# Mutating a nanobody against translation initiation factor IF-2

The starting design is a 125-residue nanobody that meets its target, cyanobacterial translation initiation factor IF-2 (possibly just one domain of it), with all three CDR loops and part of its framework.

Target sequence: MGFANLSIAEVAADYDTSVTEVFQICDRLGIPYKNPQTRLALEDAKAIISEIMAHRPDSGTNHQEDLFSENQNSAS

Starting nanobody: QVQLVESGGGVVQTGDSLMLSCTVSGHTSSVKLAGWFRQTPRKQREFVAAILLIIDKTIYGNSVKGRFTVSRDNAKNMVYLRMNSLKPEDTAVYFCAVGLRISRKMSPEEKYDYWGQGTQVTVSS

Co-folded model of the target and the binder:
Amino acid sequence: MGFANLSIAEVAADYDTSVTEVFQICDRLGIPYKNPQTRLALEDAKAIISEIMAHRPDSGTNHQEDLFSENQNSAS
Amino acid sequence: QVQLVESGGGVVQTGDSLMLSCTVSGHTSSVKLAGWFRQTPRKQREFVAAILLIIDKTIYGNSVKGRFTVSRDNAKNMVYLRMNSLKPEDTAVYFCAVGLRISRKMSPEEKYDYWGQGTQVTVSS
């Protein structure tokens, strides 16, 4: 589980980012692509996804950080 | 669709270890996120642990850090929670949950699209 036939467009959609950001990551990591439909080898997909998640303050599951953010909305 | 079945709950003593399992079936290739939550009668559902399944990144609630370990076996479609040094305050119904997308804007529980039925863990003094 956790792997589907991943194109650049699918990584962008599934990880809530843009195709442009994924292209930039590919350029930094030396991963070749032609267009958003370019399919990624598993190891390339892992590297790209790791880069996407490393730049997020909440990697999607830090409920304590989310709770603090919601409290700020109500008070400040 | 995705279906989840938890197992491994039971009654144990303070200081014991226990491993919970979550069997994931259906459209498992779409699952990106797996997590564990727990519920007691007097409190809101509490986040326990989560794992990003492709990159194997783990996240833990503060009350369980250092004692609990989340892991997975992608080939077997299994998610695990190993619970060490159990305390009476760990007594709860434990739920497995999975998400198909990683959203930046959703609340913590809204990131999980499918939930199991729960398994009871009781830690006696």

Residues are numbered sequentially along each chain, without an antibody numbering scheme. Every structure and every verdict on binding here is computed, not measured.

The nanobody's Val24, Thr28, Leu53, Asn74, Asn77 and Val79 surround the target's Met1. In CDR2, Leu52, Ile54 and Ile55 cover a largely nonpolar patch formed by the target's Phe3 and the helix carrying Lys46, Ile49, Ser50 and Met53. CDR3 hydrogen-bonds along target residues Ala13 to Asp16, while Lys32 in CDR1 forms a salt bridge to the target's Asp14.

Each round mutates the incumbent, the leading nanobody at that point, and is judged against it.

## Round 1: Thr28Met, Leu53Phe, Lys57Gln

With methionine in place of Thr28, phenylalanine in place of Leu53 and glutamine in place of Lys57, predicted binding is weaker. Thr28 and Leu53 both touch the target's Met1, while Lys57 only grazes its Met53. Larger side chains may crowd Met1, but the variant has no reliable pose to confirm this.

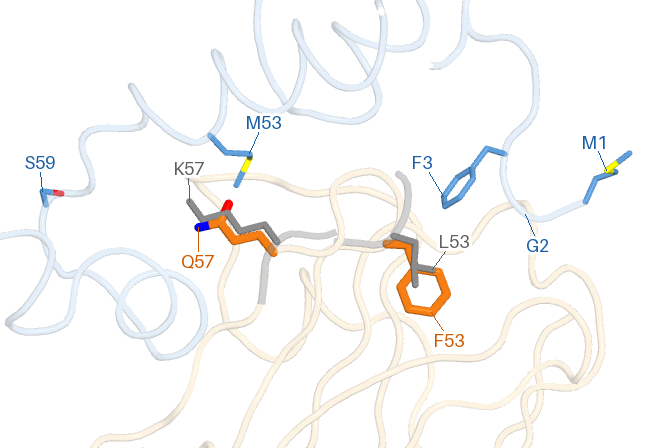
Lys57Gln and Leu53Phe near target Met1, Phe3 and Met53, with old side chains gray, new ones orange and target residues blue. Only one of the repeated predictions is pictured each time, with dashes for its possible hydrogen bonds; some don't hold up in repeat predictions, and the text doesn't count them.

## Round 2: Ser29Ala, Tyr112Leu

Alanine in place of Ser29 and leucine in place of Tyr112 are predicted to be tolerated, with binding about unchanged. Position 29 trades contact with the target's Ala4 for a looser brush along Gly2 to Ala4, and position 112 stays peripheral. As the pose shifts, Ser103 gains a hydrogen bond to the target's Asp16 and Arg104 loses one, perhaps an even trade. The starting design stays.

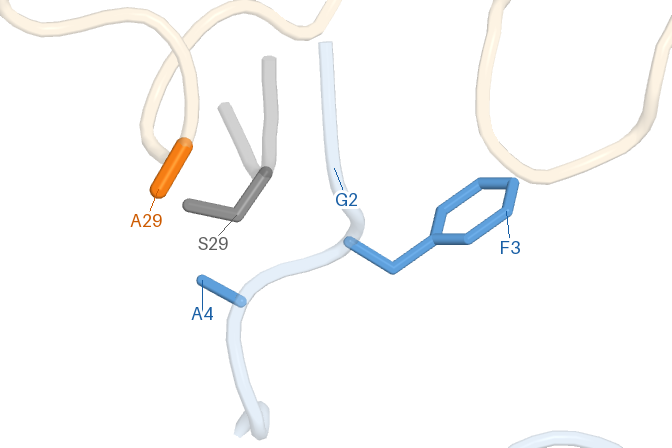
Ser29Ala beside target Gly2, Phe3 and Ala4.

## Round 3: Ser29Asp

Aspartate in place of Ser29 is predicted to strengthen binding, and the variant becomes the incumbent. This CDR1 residue gives up the target's Ala4 and only skims Gly2, so its own contacts hardly explain the gain. The benefit may come from the shifted pose, which brings Arg101 against the target's Asp14.

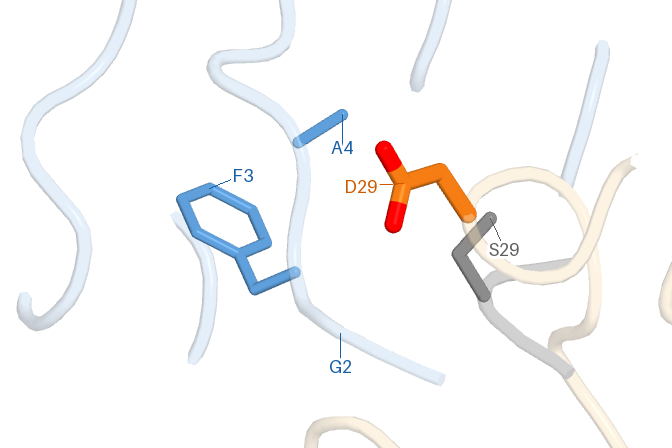
Ser29Asp beside target Gly2, Phe3 and Ala4.

## Round 4: Lys57His

Histidine in place of Lys57 makes predicted binding much weaker. The CDR2 lysine has no steady target contact in the incumbent, and the variant cannot be placed with confidence. Losing a flexible, positive side chain might matter against this acidic target, but the contacts offer no explanation.

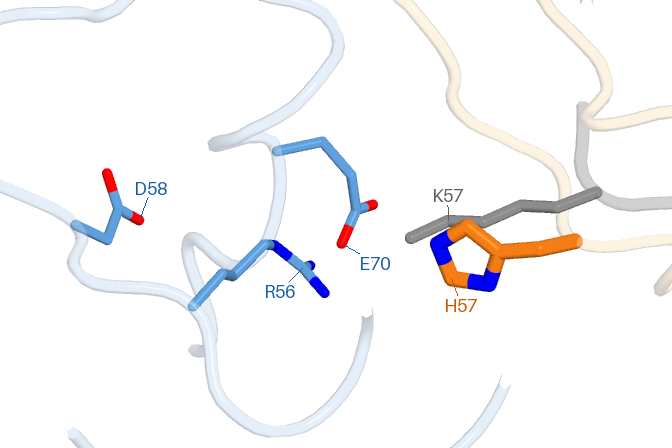
Lys57His with target Arg56, Asp58 and Glu70.

## Round 5: Thr28Val, Lys32Phe, Ile55Tyr

Valine in place of Thr28, phenylalanine in place of Lys32 and tyrosine in place of Ile55 are together predicted to be severely damaging. No dependable pose emerges. Ile55 lies along the target's helix from Lys46 to Met53, where a tyrosine ring may not fit. Lys32's salt bridge is also removed, so the blame cannot be assigned.

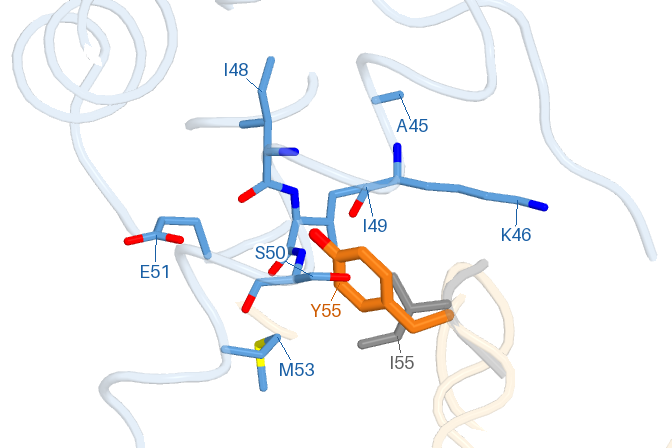
Ile55Tyr, overlaid on the earlier pose, beside target Lys46, Ile49, Ser50 and Met53.

## Round 6: Val31Phe, Lys32Tyr

A variant with phenylalanine in place of Val31 and tyrosine in place of Lys32 underperforms badly in silico. In the incumbent, Val31 touches the target's Met1, and Lys32 its Asp14 and Tyr15. Adjacent aromatic rings may be too bulky for this part of CDR1, though the variant's placement is too uncertain to tell.

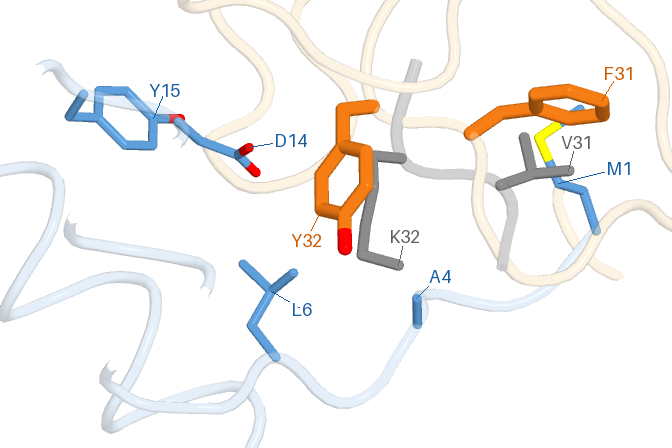
Lys32Tyr and Val31Phe near target Met1, Asp14 and Tyr15.

## Round 7: Arg101Tyr, Ile102Asp, Ser103Thr

CDR3 takes tyrosine in place of Arg101, aspartate in place of Ile102 and threonine in place of Ser103, and is predicted to bind far more weakly. No convincing pose remains. The mutations remove Arg101's salt bridge to the target's Asp16 and put a charge where Ile102 meets its Tyr15 and Met53. Either could be costly, especially burying a carboxylate near the target's acidic residues.

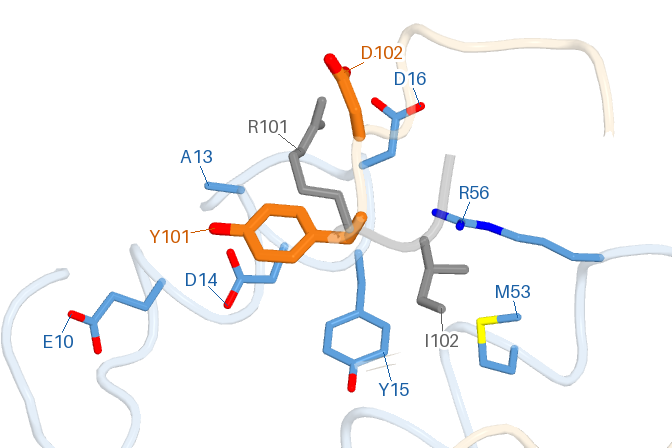
Ile102Asp and Arg101Tyr, overlaid on the earlier pose, near target Asp14, Tyr15, Asp16 and Met53.

## Round 8: Ile54Trp, Arg101Glu, Arg104Gln

With tryptophan in place of Ile54, glutamate in place of Arg101 and glutamine in place of Arg104, the nanobody is expected to be a much weaker binder. Its position on the target becomes uncertain. Glutamate would face the target's Asp14 and Asp16 with a like charge, and tryptophan may overfill Ile54's space by Phe3 and Ile49. Any relief from removing Arg104's charge beside the target's Arg56 is not enough.

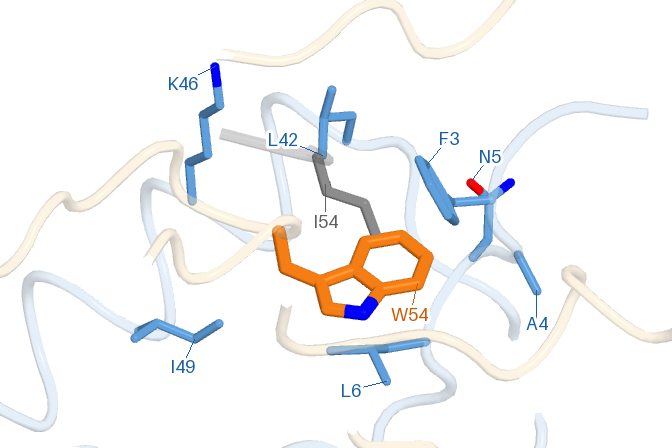
Ile54Trp among target Phe3, Leu42, Lys46 and Ile49.

## Round 9: Leu52Ile, Ile55Val

Isoleucine in place of Leu52 and valine in place of Ile55 are predicted to weaken binding. Ile52 keeps the target's Met53 and adds Phe68, but the shorter Val55 no longer reaches Ser50 or Met53. The pose also shifts, costing Asn77 its hydrogen bond to the target's Met1. Reduced coverage of the helix is a plausible cause.

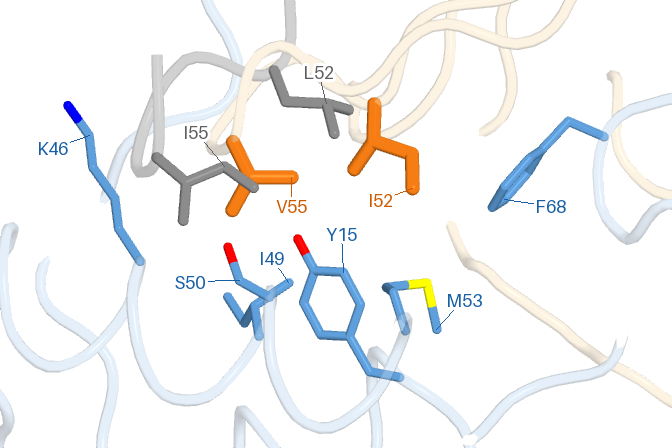
Ile55Val and Leu52Ile near target Lys46, Ile49, Ser50, Met53 and Phe68.

## Round 10: Leu52Trp

Predicted binding falls sharply with tryptophan in place of Leu52. The leucine rests against the target's Met53, and this mutation alone leaves the complex without a trustworthy pose. There is probably too little room here for a large, rigid ring system.

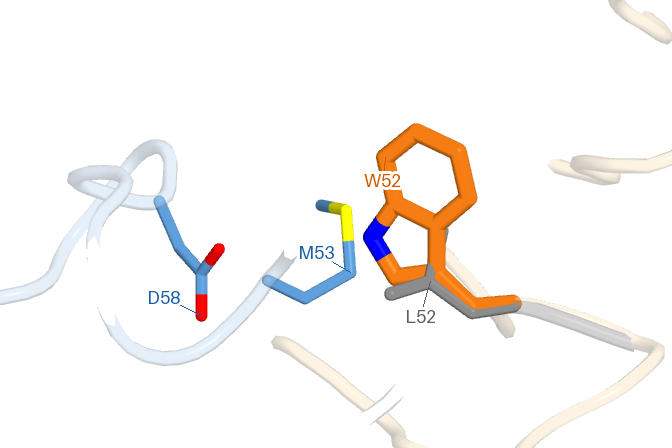
Leu52Trp, overlaid on the earlier pose, with target Met53 and Asp58.

## Round 11: Leu52Phe, Ile55Val, Arg104Leu

Phenylalanine in place of Leu52, valine in place of Ile55 and leucine in place of Arg104 greatly underperform in silico. The variant finds no clear placement. It repeats two suspect features, a ring at 52 and a shorter side chain at 55, and replaces an arginine that lies against the target's Asp16 and Arg56. Any of these could contribute.

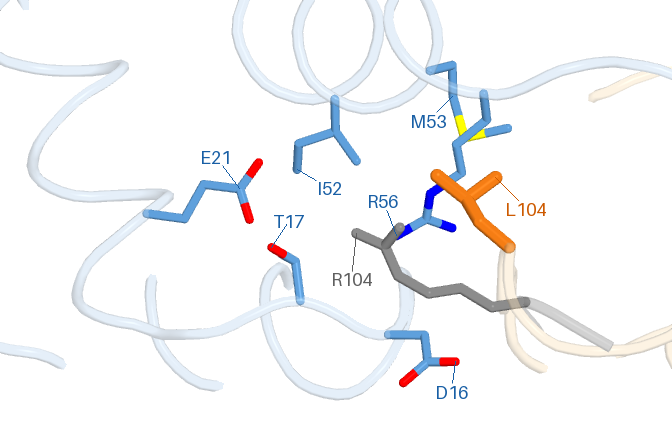
Arg104Leu, overlaid on the earlier pose, near target Asp16 and Arg56.

## Round 12: Lys32Pro, Ile102Val

With proline in place of Lys32 and valine in place of Ile102, predicted binding is stronger, and both mutations join the incumbent. Pro32 keeps contact with the target's Tyr15 but gives up the salt bridge to Asp14, which is evidently dispensable here. Val102 retains isoleucine's backbone hydrogen bonds to the target's Asp14 and Arg56 and its contact with Tyr15 and Met53. Proline may stiffen CDR1, or smaller side chains may seat better; this round cannot separate the two.

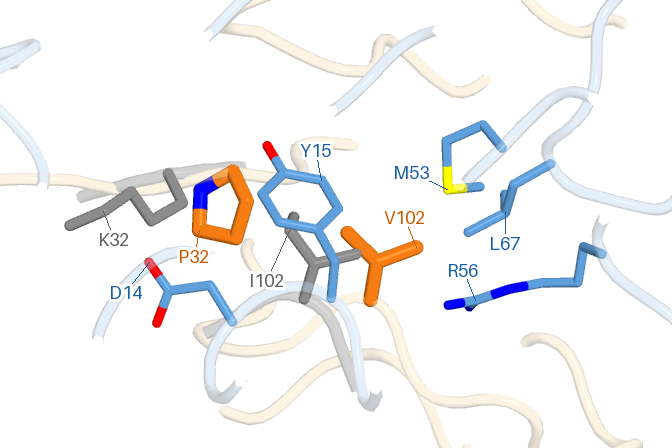
Ile102Val and Lys32Pro near target Asp14, Tyr15, Met53 and Arg56.

## Round 13: Leu33Phe, Leu52Arg

Phenylalanine in place of Leu33, paired with arginine in place of Leu52, is predicted to be highly damaging. The model gives no credible pose. Leu33 has no steady target contact, so its mutation might disturb the nanobody itself. Arginine brings length and charge to a nonpolar contact with the target's Met53, probably a poor match.

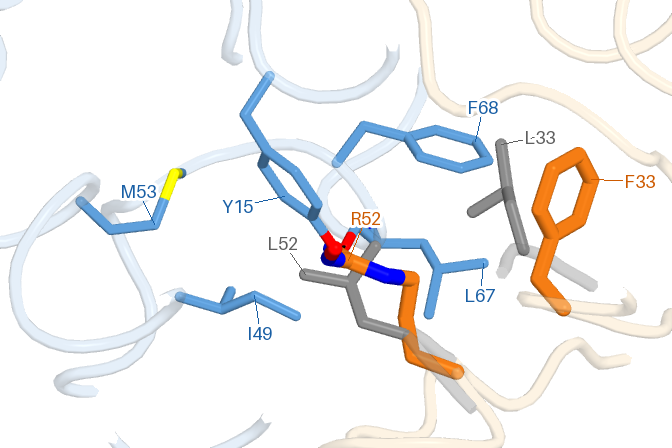
Leu52Arg and Leu33Phe near target Tyr15, Ile49 and Met53.

## Round 14: Ile54Trp, Arg101Val, Met106Leu

A much weaker binder is expected with tryptophan in place of Ile54, valine in place of Arg101 and leucine in place of Met106. The pose is again unresolved. Tryptophan may crowd the target's Ile49, and valine cannot form arginine's salt bridge to its Asp16. Met106 has no lasting target contact. As in round 8, positions 54 and 101 change together, so their effects stay entangled.

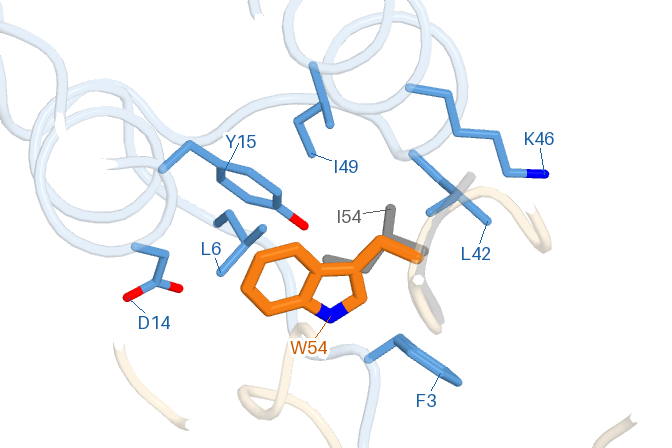
Ile54Trp, overlaid on the earlier pose, among target Phe3, Leu42, Lys46 and Ile49.

## Round 15: Asp29Tyr, Arg101Tyr

Tyrosine in place of both Asp29 and Arg101 is predicted to weaken binding greatly. Tyr29 only brushes the target from Gly2 to Leu6, while Tyr101 touches its Ala13 and Asp14 but loses the salt bridge to Asp16. In the shifted pose, Asn74 and Asn77 lose their hydrogen bonds to the target's Met1. New nonpolar contacts apparently fail to repay these polar losses.

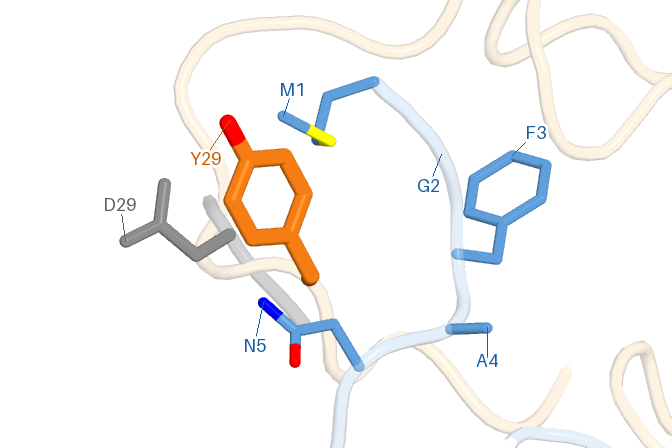
Asp29Tyr beside target residues Met1 to Asn5.

## Round 16: Tyr112Trp

Tryptophan in place of Tyr112 leaves predicted binding far weaker. This CDR3 tyrosine has no steady target contact, and the variant has no reliable pose, so contacts do not explain the loss. Since leucine was tolerated here in round 2, the extra bulk may disturb the loop.

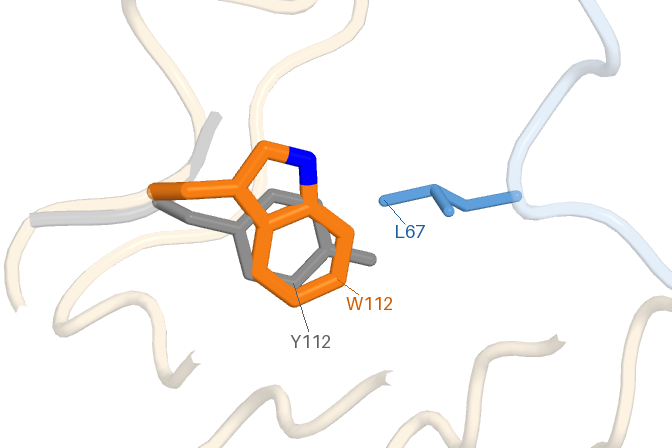
Tyr112Trp, overlaid on the earlier pose, with target Leu67.

## Round 17: Leu100Phe

With phenylalanine in place of Leu100, the nanobody underperforms in silico. Both side chains make only glancing contact with the target's Asp14, but the pose shifts and neighboring Arg101 stops resting against that aspartate. The ring may nudge CDR3 out of position.

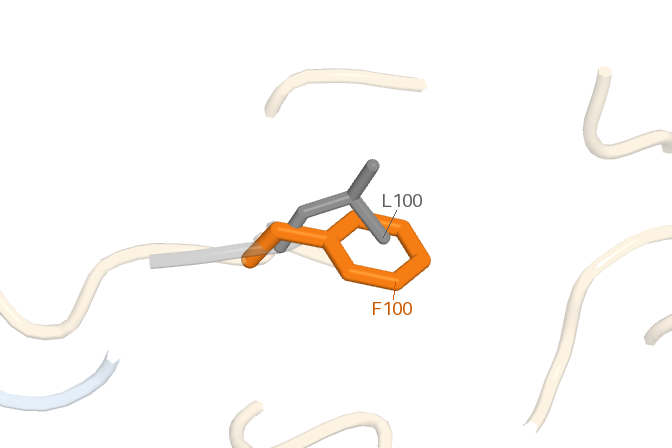
Leu100Phe, with no target residue close enough to be drawn.

## Round 18: Asp29Ser, Val102Gly

Serine in place of Asp29 and glycine in place of Val102 make for a far weaker predicted binder. No well-defined pose survives. Serine undoes round 3, although the starting design docks with it. Glycine is the likelier culprit, since it removes the side chain against the target's Tyr15 and Met53 and may loosen a hydrogen-bonded backbone.

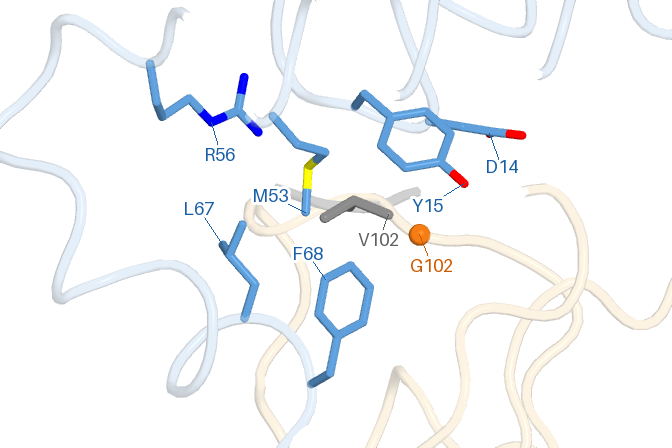
Val102Gly near target Asp14, Tyr15, Met53 and Arg56.

## Round 19: Leu52Val, Asp56Gly, Asp113Ser

Valine in place of Leu52, glycine in place of Asp56 and serine in place of Asp113 strongly outperform the incumbent in silico, and all three are kept. Val52 only lightly touches the target's Tyr15 and Met53, and positions 56 and 113 have no steady contact before or after. The pose shifts so that Ile54 reaches the target's Leu42 and Lys46, while Arg101 stays against its Asp16 without the salt bridge. A smaller residue at 52 may let CDR2 settle, and shedding negative charge may suit an acidic target, but no mutation is tested alone.

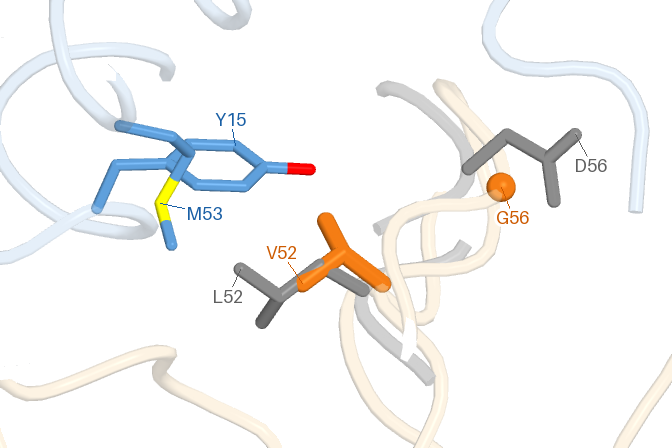
Leu52Val and Asp56Gly near target Tyr15 and Met53, with the old nanobody overlaid on the new pose.

## The final design

The round 19 variant is the best overall, with a confidently modelled interface and much stronger predicted binding than the start. It carries Ser29Asp, Lys32Pro, Leu52Val, Asp56Gly, Ile102Val and Asp113Ser.

Final nanobody: QVQLVESGGGVVQTGDSLMLSCTVSGHTDSVPLAGWFRQTPRKQREFVAAIVLIIGKTIYGNSVKGRFTVSRDNAKNMVYLRMNSLKPEDTAVYFCAVGLRVSRKMSPEEKYSYWGQGTQVTVSS

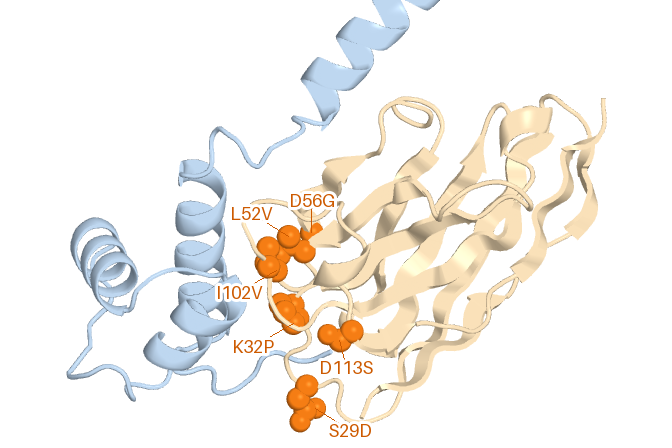
The final complex, with the target pale blue, the nanobody pale orange and side chains that differ from the start as orange spheres.

## What this target wants

The predictions favor a binder that holds three regions. At the target's N-terminus, the nanobody's Val24 and Leu53 provide nonpolar contact with Met1, Asn74 and Asn77 hydrogen-bond to its backbone, and Asp29 pairs backbone to backbone with Gly2.

On the target's patch of Phe3, Leu42, Lys46, Ile49 and Met53, they favor branched aliphatic side chains: isoleucine at nanobody positions 54 and 55, with a compact valine at 52.

Along the target's Asp14 to Asp16, they favor arginine at 101 and a small hydrophobic residue at 102, whose backbone bonds to the target's Asp14 and Arg56. Pro32 joins Val102 against the target's Tyr15. The preferences at 101 and 102 rest on combined mutations, as do most of those in CDR2.

The main thing to avoid is added bulk: every variant that introduces an aromatic ring is predicted to bind more weakly, even at peripheral positions such as 57, 100 and 112. Variants with a charge at 52 or 102, glycine at 102, valine at 55 or a replacement for Arg101 also fare worse. Overall, the predictions favor compact side chains that preserve the backbone hydrogen bonds.